A nanobody against the Hpt domain-containing protein of Succinimonas amylolytica

The nanobody covers a mostly helical surface of the Hpt domain-containing protein from Succinimonas amylolytica, where phenylalanine, methionine and valine side chains lie among charged and polar ones. All structures and binding effects described here are computed, not measured.

Target sequence: MITVQKLNYFGADVSSGLRRCSGMADFYLEMVTKVLDDTPRFDELEQAVKEGRLHEAFEIAHSLKGVYANLSLEPVLAPISRITEMLRREEPGDYDTLIQEIREKHAELCALARED

Starting nanobody: QVQLVESGGGLVQAGGSLRLSCAASGRTFSIFLMGWFRQAPGKEREFVAAILWSSGSTYYADSVKGRFTISRDNAKNTVYLQMNSLKPEDTAVYYCAAITGFEGVSLLAEGFAYWGQGTQVTVSS

Here is the predicted structure of the unmutated complex.
């Protein structure tokens, strides 16, 4: 399960996340637990990019950015922020590398959740 | 596009009980979290309790834990705050509030997009 200690190890800004949750660790940890199931959202982003639907891809990435910023999950937020900015400008570039980075950092968080 | 209406406030003696109701209308299917805040004279609005709409998980400020219970009635789109063992310090205007999206989730007052008009709770000693 996700704990404050695991989130600190992961590199989350736990103090900021707790502050937005009125200091209630149970609520914060439950919200973080909900993003462990985000693989379908990353799939949608990837498909939109592959099919050239860049405005839709931007909307997906921007929504993800809001979620991960609000929870202060910095290691996942960093590549999300970068792809969001590229999509905002509709820049040509290697979107696949950024999506893979998102998946890898998210997978690290999921692996920590499975540890006892 | 969500409207909230509180009811159930009033005057009660210390040690007594009171039940607040908050009826939601409009696009209620979009509600993610509902909660109660309170504001005493000269103080900032403070978090009291919240309930997640889908799971029913509940959260309480330390000052009310064990005395207050938040619940919901799915059929009526209504949230309740059962307040037991009331103290003069609980005297405040109680506000119902809602969040309609996960990406902005917060337990700070500034994170709630929808608010009721408030209902006065007065606890006499």
């Amino acid at each position: 399960m996700i704990t404050v200690q695991k989130l600190n190890y992961f590199g989350a800004d736990v103090s900021s996340g707790l502050r937005r949750c009125s200091g209630m660790a149970d609520f914060y940890l439950e919200m973080v637990t909900k993003v462990l199931d985000d693989t379908p959202r990353f799939d949608e982003l990837e498909q939109a990019v592959k099919e050239g639907r860049l405005h839709e891809a931007f909307e997906i990435a921007h929504s993800l950015k809001g979620v991960y910023a609000n929870l202060s999950l910095e290691p996942v937020l960093a590549p999300i922020s970068r792809i969001t900015e590229m999509l905002r400008r509709e820049e040509p570039g290697d979107y696949d590398t950024l999506i893979q980075e998102i998946r890898e950092k998210h997978a690290e968080l999921c692996a920590l959740a499975r540890e006892d | 596009q969500v409207q909230l209406v509180e009811s159930g406030g009033g005057l009660v003696q210390a040690g007594g009980s009171l039940r607040l109701s908050c009826a939601a209308s409009g696009r209620t299917f979009s509600i993610f979290l509902m909660g109660w805040f309170r504001q005493a004279p000269g103080k900032e609005r403070e978090f009291v309790a919240a309930i997640l709409w889908s799971s029913g998980s509940t959260y309480y400020a330390d000052s009310v834990k064990g005395r207050f219970t938040i619940s919901r009635d799915n059929a009526k789109n209504t949230v309740y705050l059962q307040m037991n063992s009331l103290k003069p310090e609980d005297t405040a205007v109680y506000y119902c509030a809602a969040i309609t999206g996960f990406e902005g989730v917060s337990l700070l007052a500034e994170g709630f997009a929808y608010w009721g008009q408030g209902t006065q709770v007065t606890v006499s000693s």

Numbering runs sequentially along each chain, not by an antibody scheme. Every replacement is in the nanobody, whose binding loops are CDR1, CDR2 and CDR3. Each mutant is made from the best design so far, the incumbent, and compared with it.

1. Q: In CDR3, Val105 rests on target Phe27 and Met31, and Leu107 on target Cys21, Met24 and Phe27. Their backbones hydrogen-bond to target Asn70 and Arg20, respectively. What does V105N/L107I do?

A: The mutant comes out far behind in the prediction, with no reliable placement on the target. A polar asparagine may suit this greasy patch poorly, and isoleucine branches differently from leucine, but their effects cannot be separated.

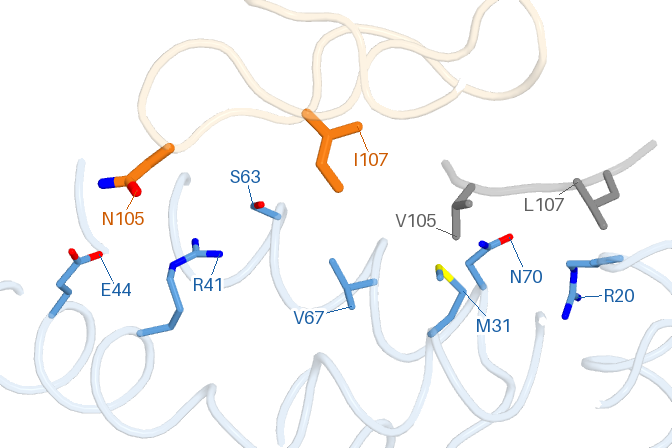
V105N/L107I is overlaid on the earlier pose near target Arg20, Met31 and Asn70, with old side chains gray, new ones orange and target residues blue. The close-ups each come from a single predicted structure, whose polar contacts are dashed; the text follows the consensus of the predictions, so the two can differ.

2. Q: How does F32L/S57K/Y59L/F102S fare? Binder Phe32 and Phe102 both touch target Met31 and Lys34, with Phe102 also reaching Val35 and Val67. In CDR2, Tyr59 lies against target Asp26 and Phe27, while Ser57 has no lasting contact.

A: It is far inferior by the score, and its docking is uncertain. Losing three aromatic rings probably removes much of the nonpolar surface that fits against the target helices.

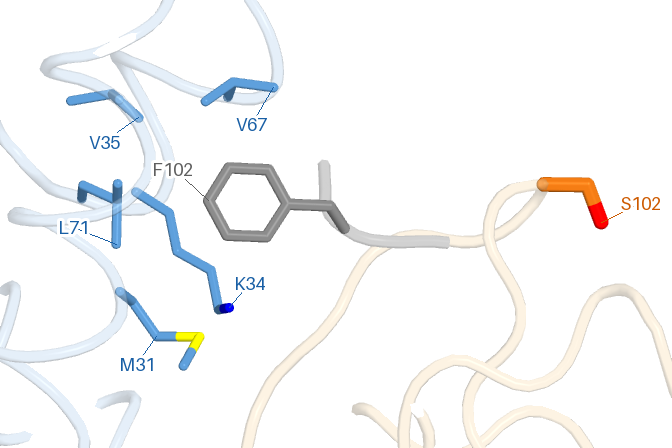
F102S is overlaid on the earlier pose beside target Met31, Lys34, Val35 and Val67.

3. Q: What follows from F32D/Y59V/V105W/L108Q? It alters binder Phe32, Tyr59 and Val105, which gather around target Phe27 and Met31, and binder Leu108, which leans on target Arg20 and Ser22.

A: By the model, this mutant is much less likely to bind, and no dependable complex emerges. A charge beside methionine, or a bulky tryptophan in valine's space, could each be costly.

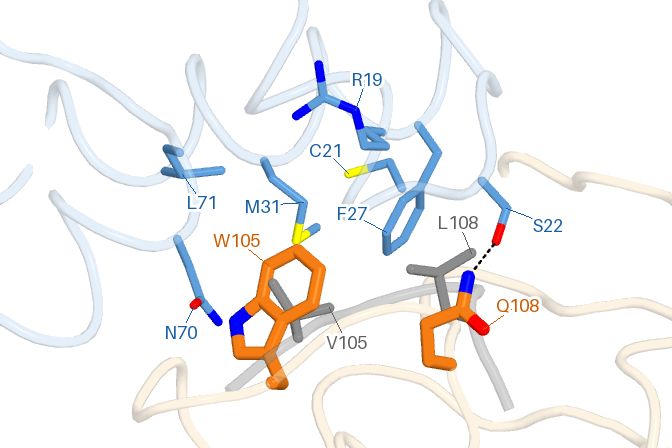
V105W/L108Q appears with target Ser22, Phe27, Met31 and Asn70.

4. Q: Met34 in CDR1 makes no lasting contact with the target. What happens with M34S?

A: The mutant comes out ahead in the prediction and becomes the incumbent. Binder Ser34 also stays off the target, so contacts do not explain the gain. An effect on how the neighboring binder Phe32 and Leu33 sit is one possibility.

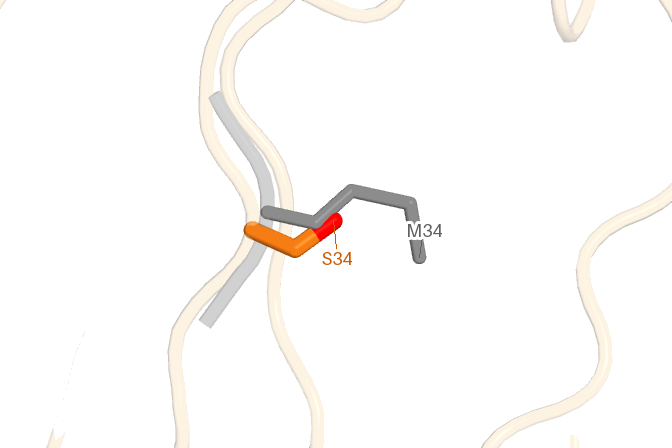
M34S is shown with no target residue near enough to draw.

5. Q: Leu52 in CDR2 now lies against target Glu30 and Met31, and Leu108 in CDR3 against target Arg20. What is the effect of L52G/L108V?

A: The mutant is predicted to bind more weakly. Binder Val108 still meets Arg20, but Gly52 has no stable contact. Binder Tyr59 also leaves target Asp26, and binder Glu103 leaves target Val67. Removing the leucine cover over Met31 is a plausible cause, though it is not tested alone.

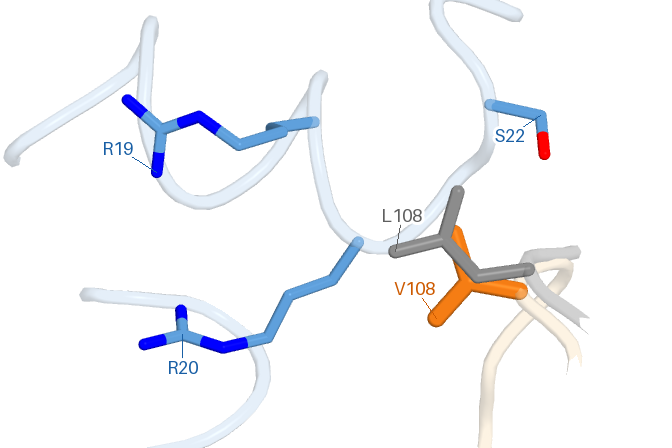
L108V is drawn beside target Arg19, Arg20 and Ser22.

6. Q: What comes of S106G/G111S in CDR3, where Ser106 hydrogen-bonds to the backbone of target Arg20 and Gly111 has no regular partner on the target?

A: It is superior by the score, and both replacements carry forward. The hydrogen bond disappears, both new residues graze Arg20, and Gly106 also brushes target Phe27. Such faint contacts explain little, but glycine may let the loop bend more comfortably between binder Val105 and Leu107.

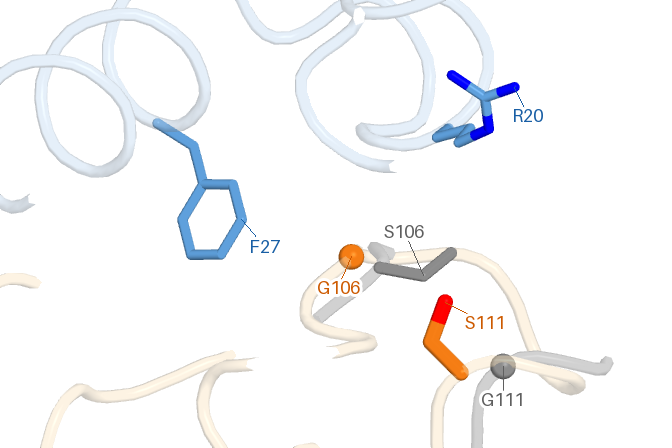
S106G/G111S appears with target Arg20 and Phe27.

7. Q: Binder Trp53 and Ala109 have no persistent target contact, while binder Ser55 and Gly104 just brush target Glu30 and Asn70, respectively. How does W53G/S55G/G104H/A109P compare?

A: Predicted to bind more tightly, it takes over as the incumbent. Of the new residues, only His104 reaches the target, skimming Asn70. The backbone hydrogen bond to Asn70 passes from binder Val105 to Glu103, Val105 replaces binder Phe102 against target Leu71, and Glu103 leaves target Val67. This suggests a better seating of CDR3, for which no single replacement can be credited.

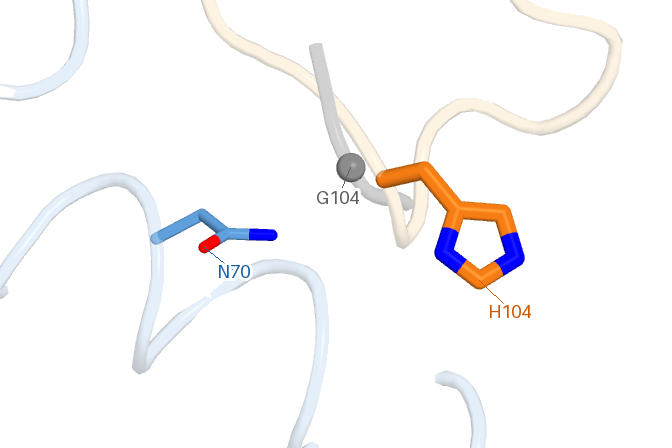
G104H is shown next to target Asn70.

8. Q: What does S57N/Y59L/E103K/V105I bring? Binder Ser57 and Tyr59 now hydrogen-bond to target Glu30, with Tyr59 also on Phe27. Binder Glu103 meets target Ser63, Gly66 and Asn70, and binder Val105 sits among target Phe27, Met31 and Leu71.

A: The prediction puts it far behind and settles on no clear binding mode. Disturbed bonds to Glu30, the reversed charge and crowding by isoleucine are all possible reasons.

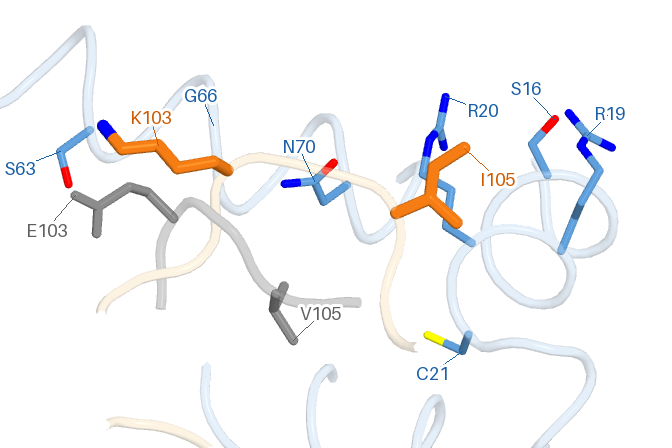
E103K/V105I is overlaid on the earlier pose near target Arg20, Ser63, Gly66 and Asn70.

9. Q: Binder Leu33, Tyr59 and Val105 all touch target Phe27, and binder Phe102 spans target Met31, Lys34, Val35 and Val67. Where does L33S/Y59F/F102L/V105F stand?

A: Binding is predicted to be much weaker, and the nanobody's position is unresolved. Three of these replacements are hydrophobic, but they change shape or remove the hydroxyl that bonds to target Glu30. Serine probably also leaves Phe27 less covered.

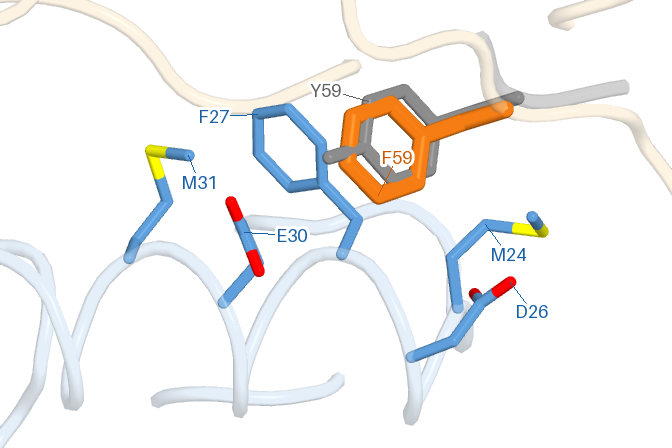
Y59F is drawn with target Asp26, Phe27 and Glu30.

10. Q: What about F102Y/E103R, which alters the CDR3 ring lying on target Met31, Lys34, Val35 and Val67, and the adjacent glutamate on target Ser63 and Gly66?

A: By the score it is far inferior. Binder Tyr102 hydrogen-bonds to target Arg41 but keeps only Val67 of its former partners, while binder Arg103 lies along Ser63, Gly66 and Val67. Binder Val105 regains its bond to target Asn70 but loses Leu71, and framework Phe47 loses target Met24. The hydroxyl may draw the ring out of its nonpolar seat, or the new positive charge may be unwelcome.

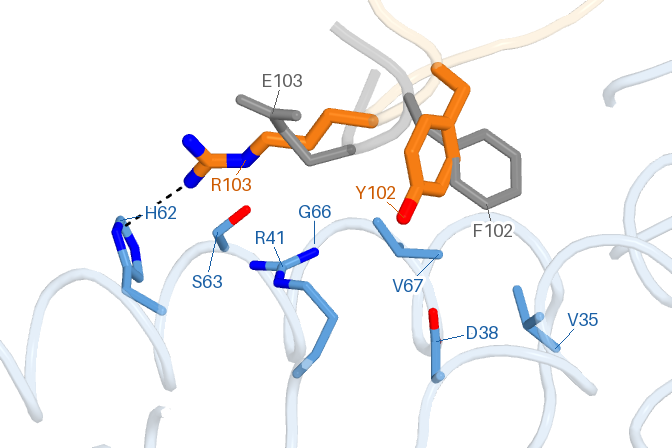
F102Y/E103R appears with target Val35, Arg41, Ser63 and Val67.

11. Q: Of binder Phe29, Ser34, Gly55 and Ser57, only Ser57 holds a target contact, its hydrogen bond to Glu30. What results from F29D/S34V/G55S/S57K?

A: The mutant is about level in the prediction, so the incumbent stays. Binder Lys57 forms a salt bridge with Glu30 while binder Tyr59 loses its hydrogen bond there, so one polar interaction may simply substitute for others.

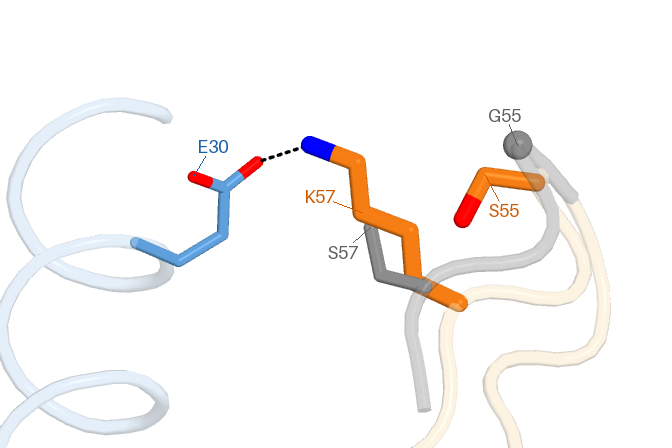
G55S/S57K is shown with target Glu30.

12. Q: How does the design respond to L33F/L107Q? Both binder leucines touch target Phe27. Leu107 also contacts target Cys21 and Met24, and its backbone bonds to target Arg20 and Ser22.

A: The model finds it far less likely to bind and gives no trustworthy arrangement. Glutamine plausibly puts a polar amide in a hydrophobic niche, and phenylalanine may crowd Phe27.

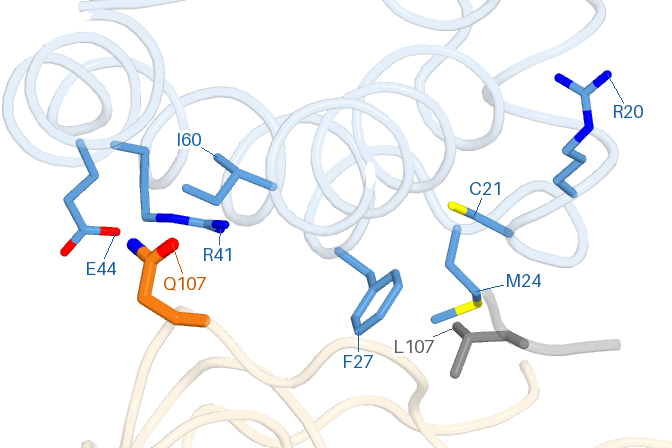
L107Q is overlaid on the earlier pose near target Arg20, Cys21, Met24 and Phe27.

13. Q: What does L33H do alone, at the CDR1 leucine resting on target Phe27?

A: It falls far behind in the prediction. His33 still touches Phe27, but binder Phe32, Ser57 and Glu103 lose their contacts with target Met31, Glu30 and Ser63, respectively. A flat, polar ring seems to fit worse than leucine here, unsettling all three loops.

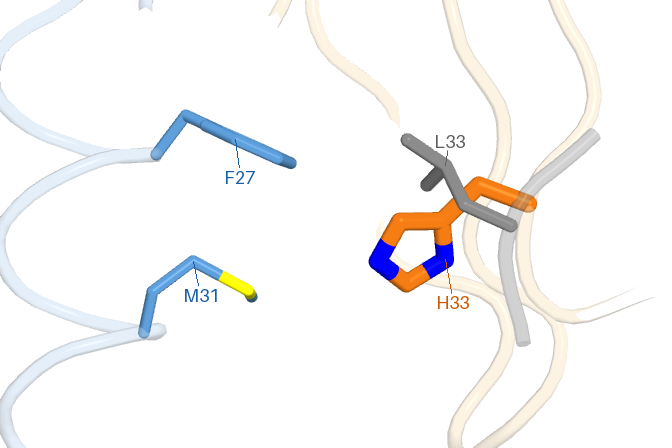
L33H is drawn beside target Phe27 and Met31.

14. Q: Binder Ser34 and Gly55 lack stable target contacts, Ser57 bonds to target Glu30, and binder Gly106 grazes target Arg20 and Phe27. How does S34V/G55S/S57K/G106S turn out?

A: It is inferior by the score. Lys57 again pairs with Glu30 as binder Tyr59 loses its bond, Ser106 bonds to the Arg20 backbone, and the backbone of binder Val105 bonds to target Asn70. Comparison with mutant 11 suggests that glycine suits position 106 better despite serine's hydrogen bond, although that mutant also carries F29D.

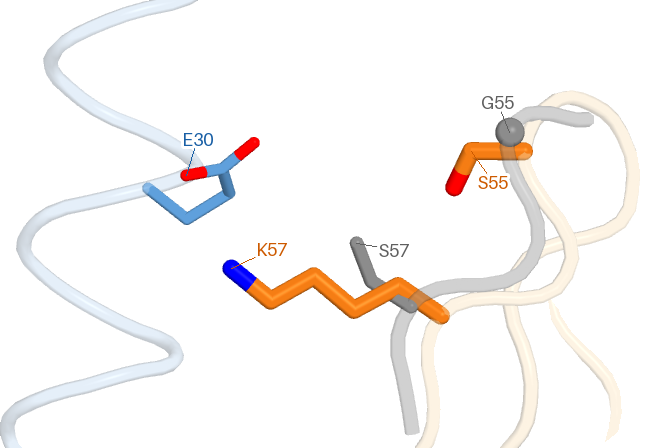
G55S/S57K appears beside target Glu30.

15. Q: What is the result of L33Y/V105T, given that binder Leu33 and Val105 share target Phe27, and Val105 also meets target Met31 and Leu71?

A: The mutant is predicted to bind far more weakly. Both new residues reach Phe27, and Thr105 keeps Met31 but loses Leu71. Binder Glu103 also leaves target Ser63. Tyrosine may be too bulky, and threonine, though shaped like valine, may bury a hydroxyl among nonpolar neighbors.

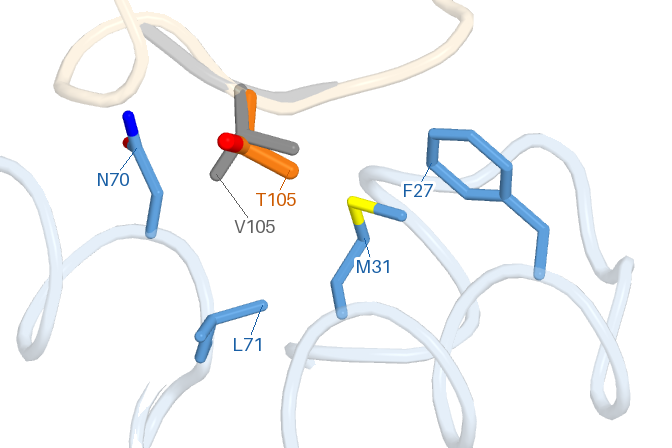
V105T is shown with target Phe27, Met31, Asn70 and Leu71.

The best design overall is mutant 7, which carries M34S/W53G/S55G/G104H/S106G/A109P/G111S and comes out far ahead of the start, with a confidently predicted interface.

Final nanobody: QVQLVESGGGLVQAGGSLRLSCAASGRTFSIFLSGWFRQAPGKEREFVAAILGSGGSTYYADSVKGRFTISRDNAKNTVYLQMNSLKPEDTAVYYCAAITGFEHVGLLPESFAYWGQGTQVTVSS

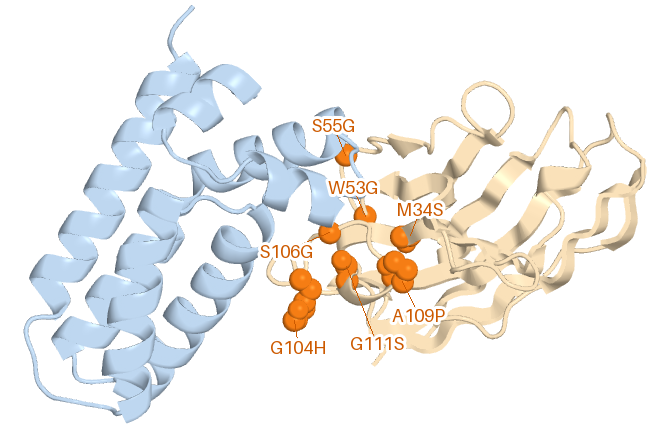
The whole final complex shows the target in pale blue, the binder in pale orange and the side chains that differ from the start as orange spheres.

The predictions favor a closely fitted hydrophobic cover over target Met24, Phe27, Met31 and Val67. Binder Leu33, Val105 and Leu107 supply aliphatic side chains and Phe102 a nonpolar ring, supported by Phe32, Phe47 and Leu52. Around them, the hydroxyls of binder Ser57 and Tyr59 bond to target Glu30, though lysine appears tolerable at 57. The backbone of binder Glu103 bonds to target Asn70, and that of Leu107 to target Arg20 and Ser22.

The predicted gains come from changes outside this core, including serine at binder position 34 and probably glycine at 106. The model disfavors histidine at 33 and, on evidence from combined replacements only, other rings or serine at 33, polar or larger residues at 105, glycine at 52, positive charge at 103, and the loss of Phe32, Tyr59, Phe102 or Leu107.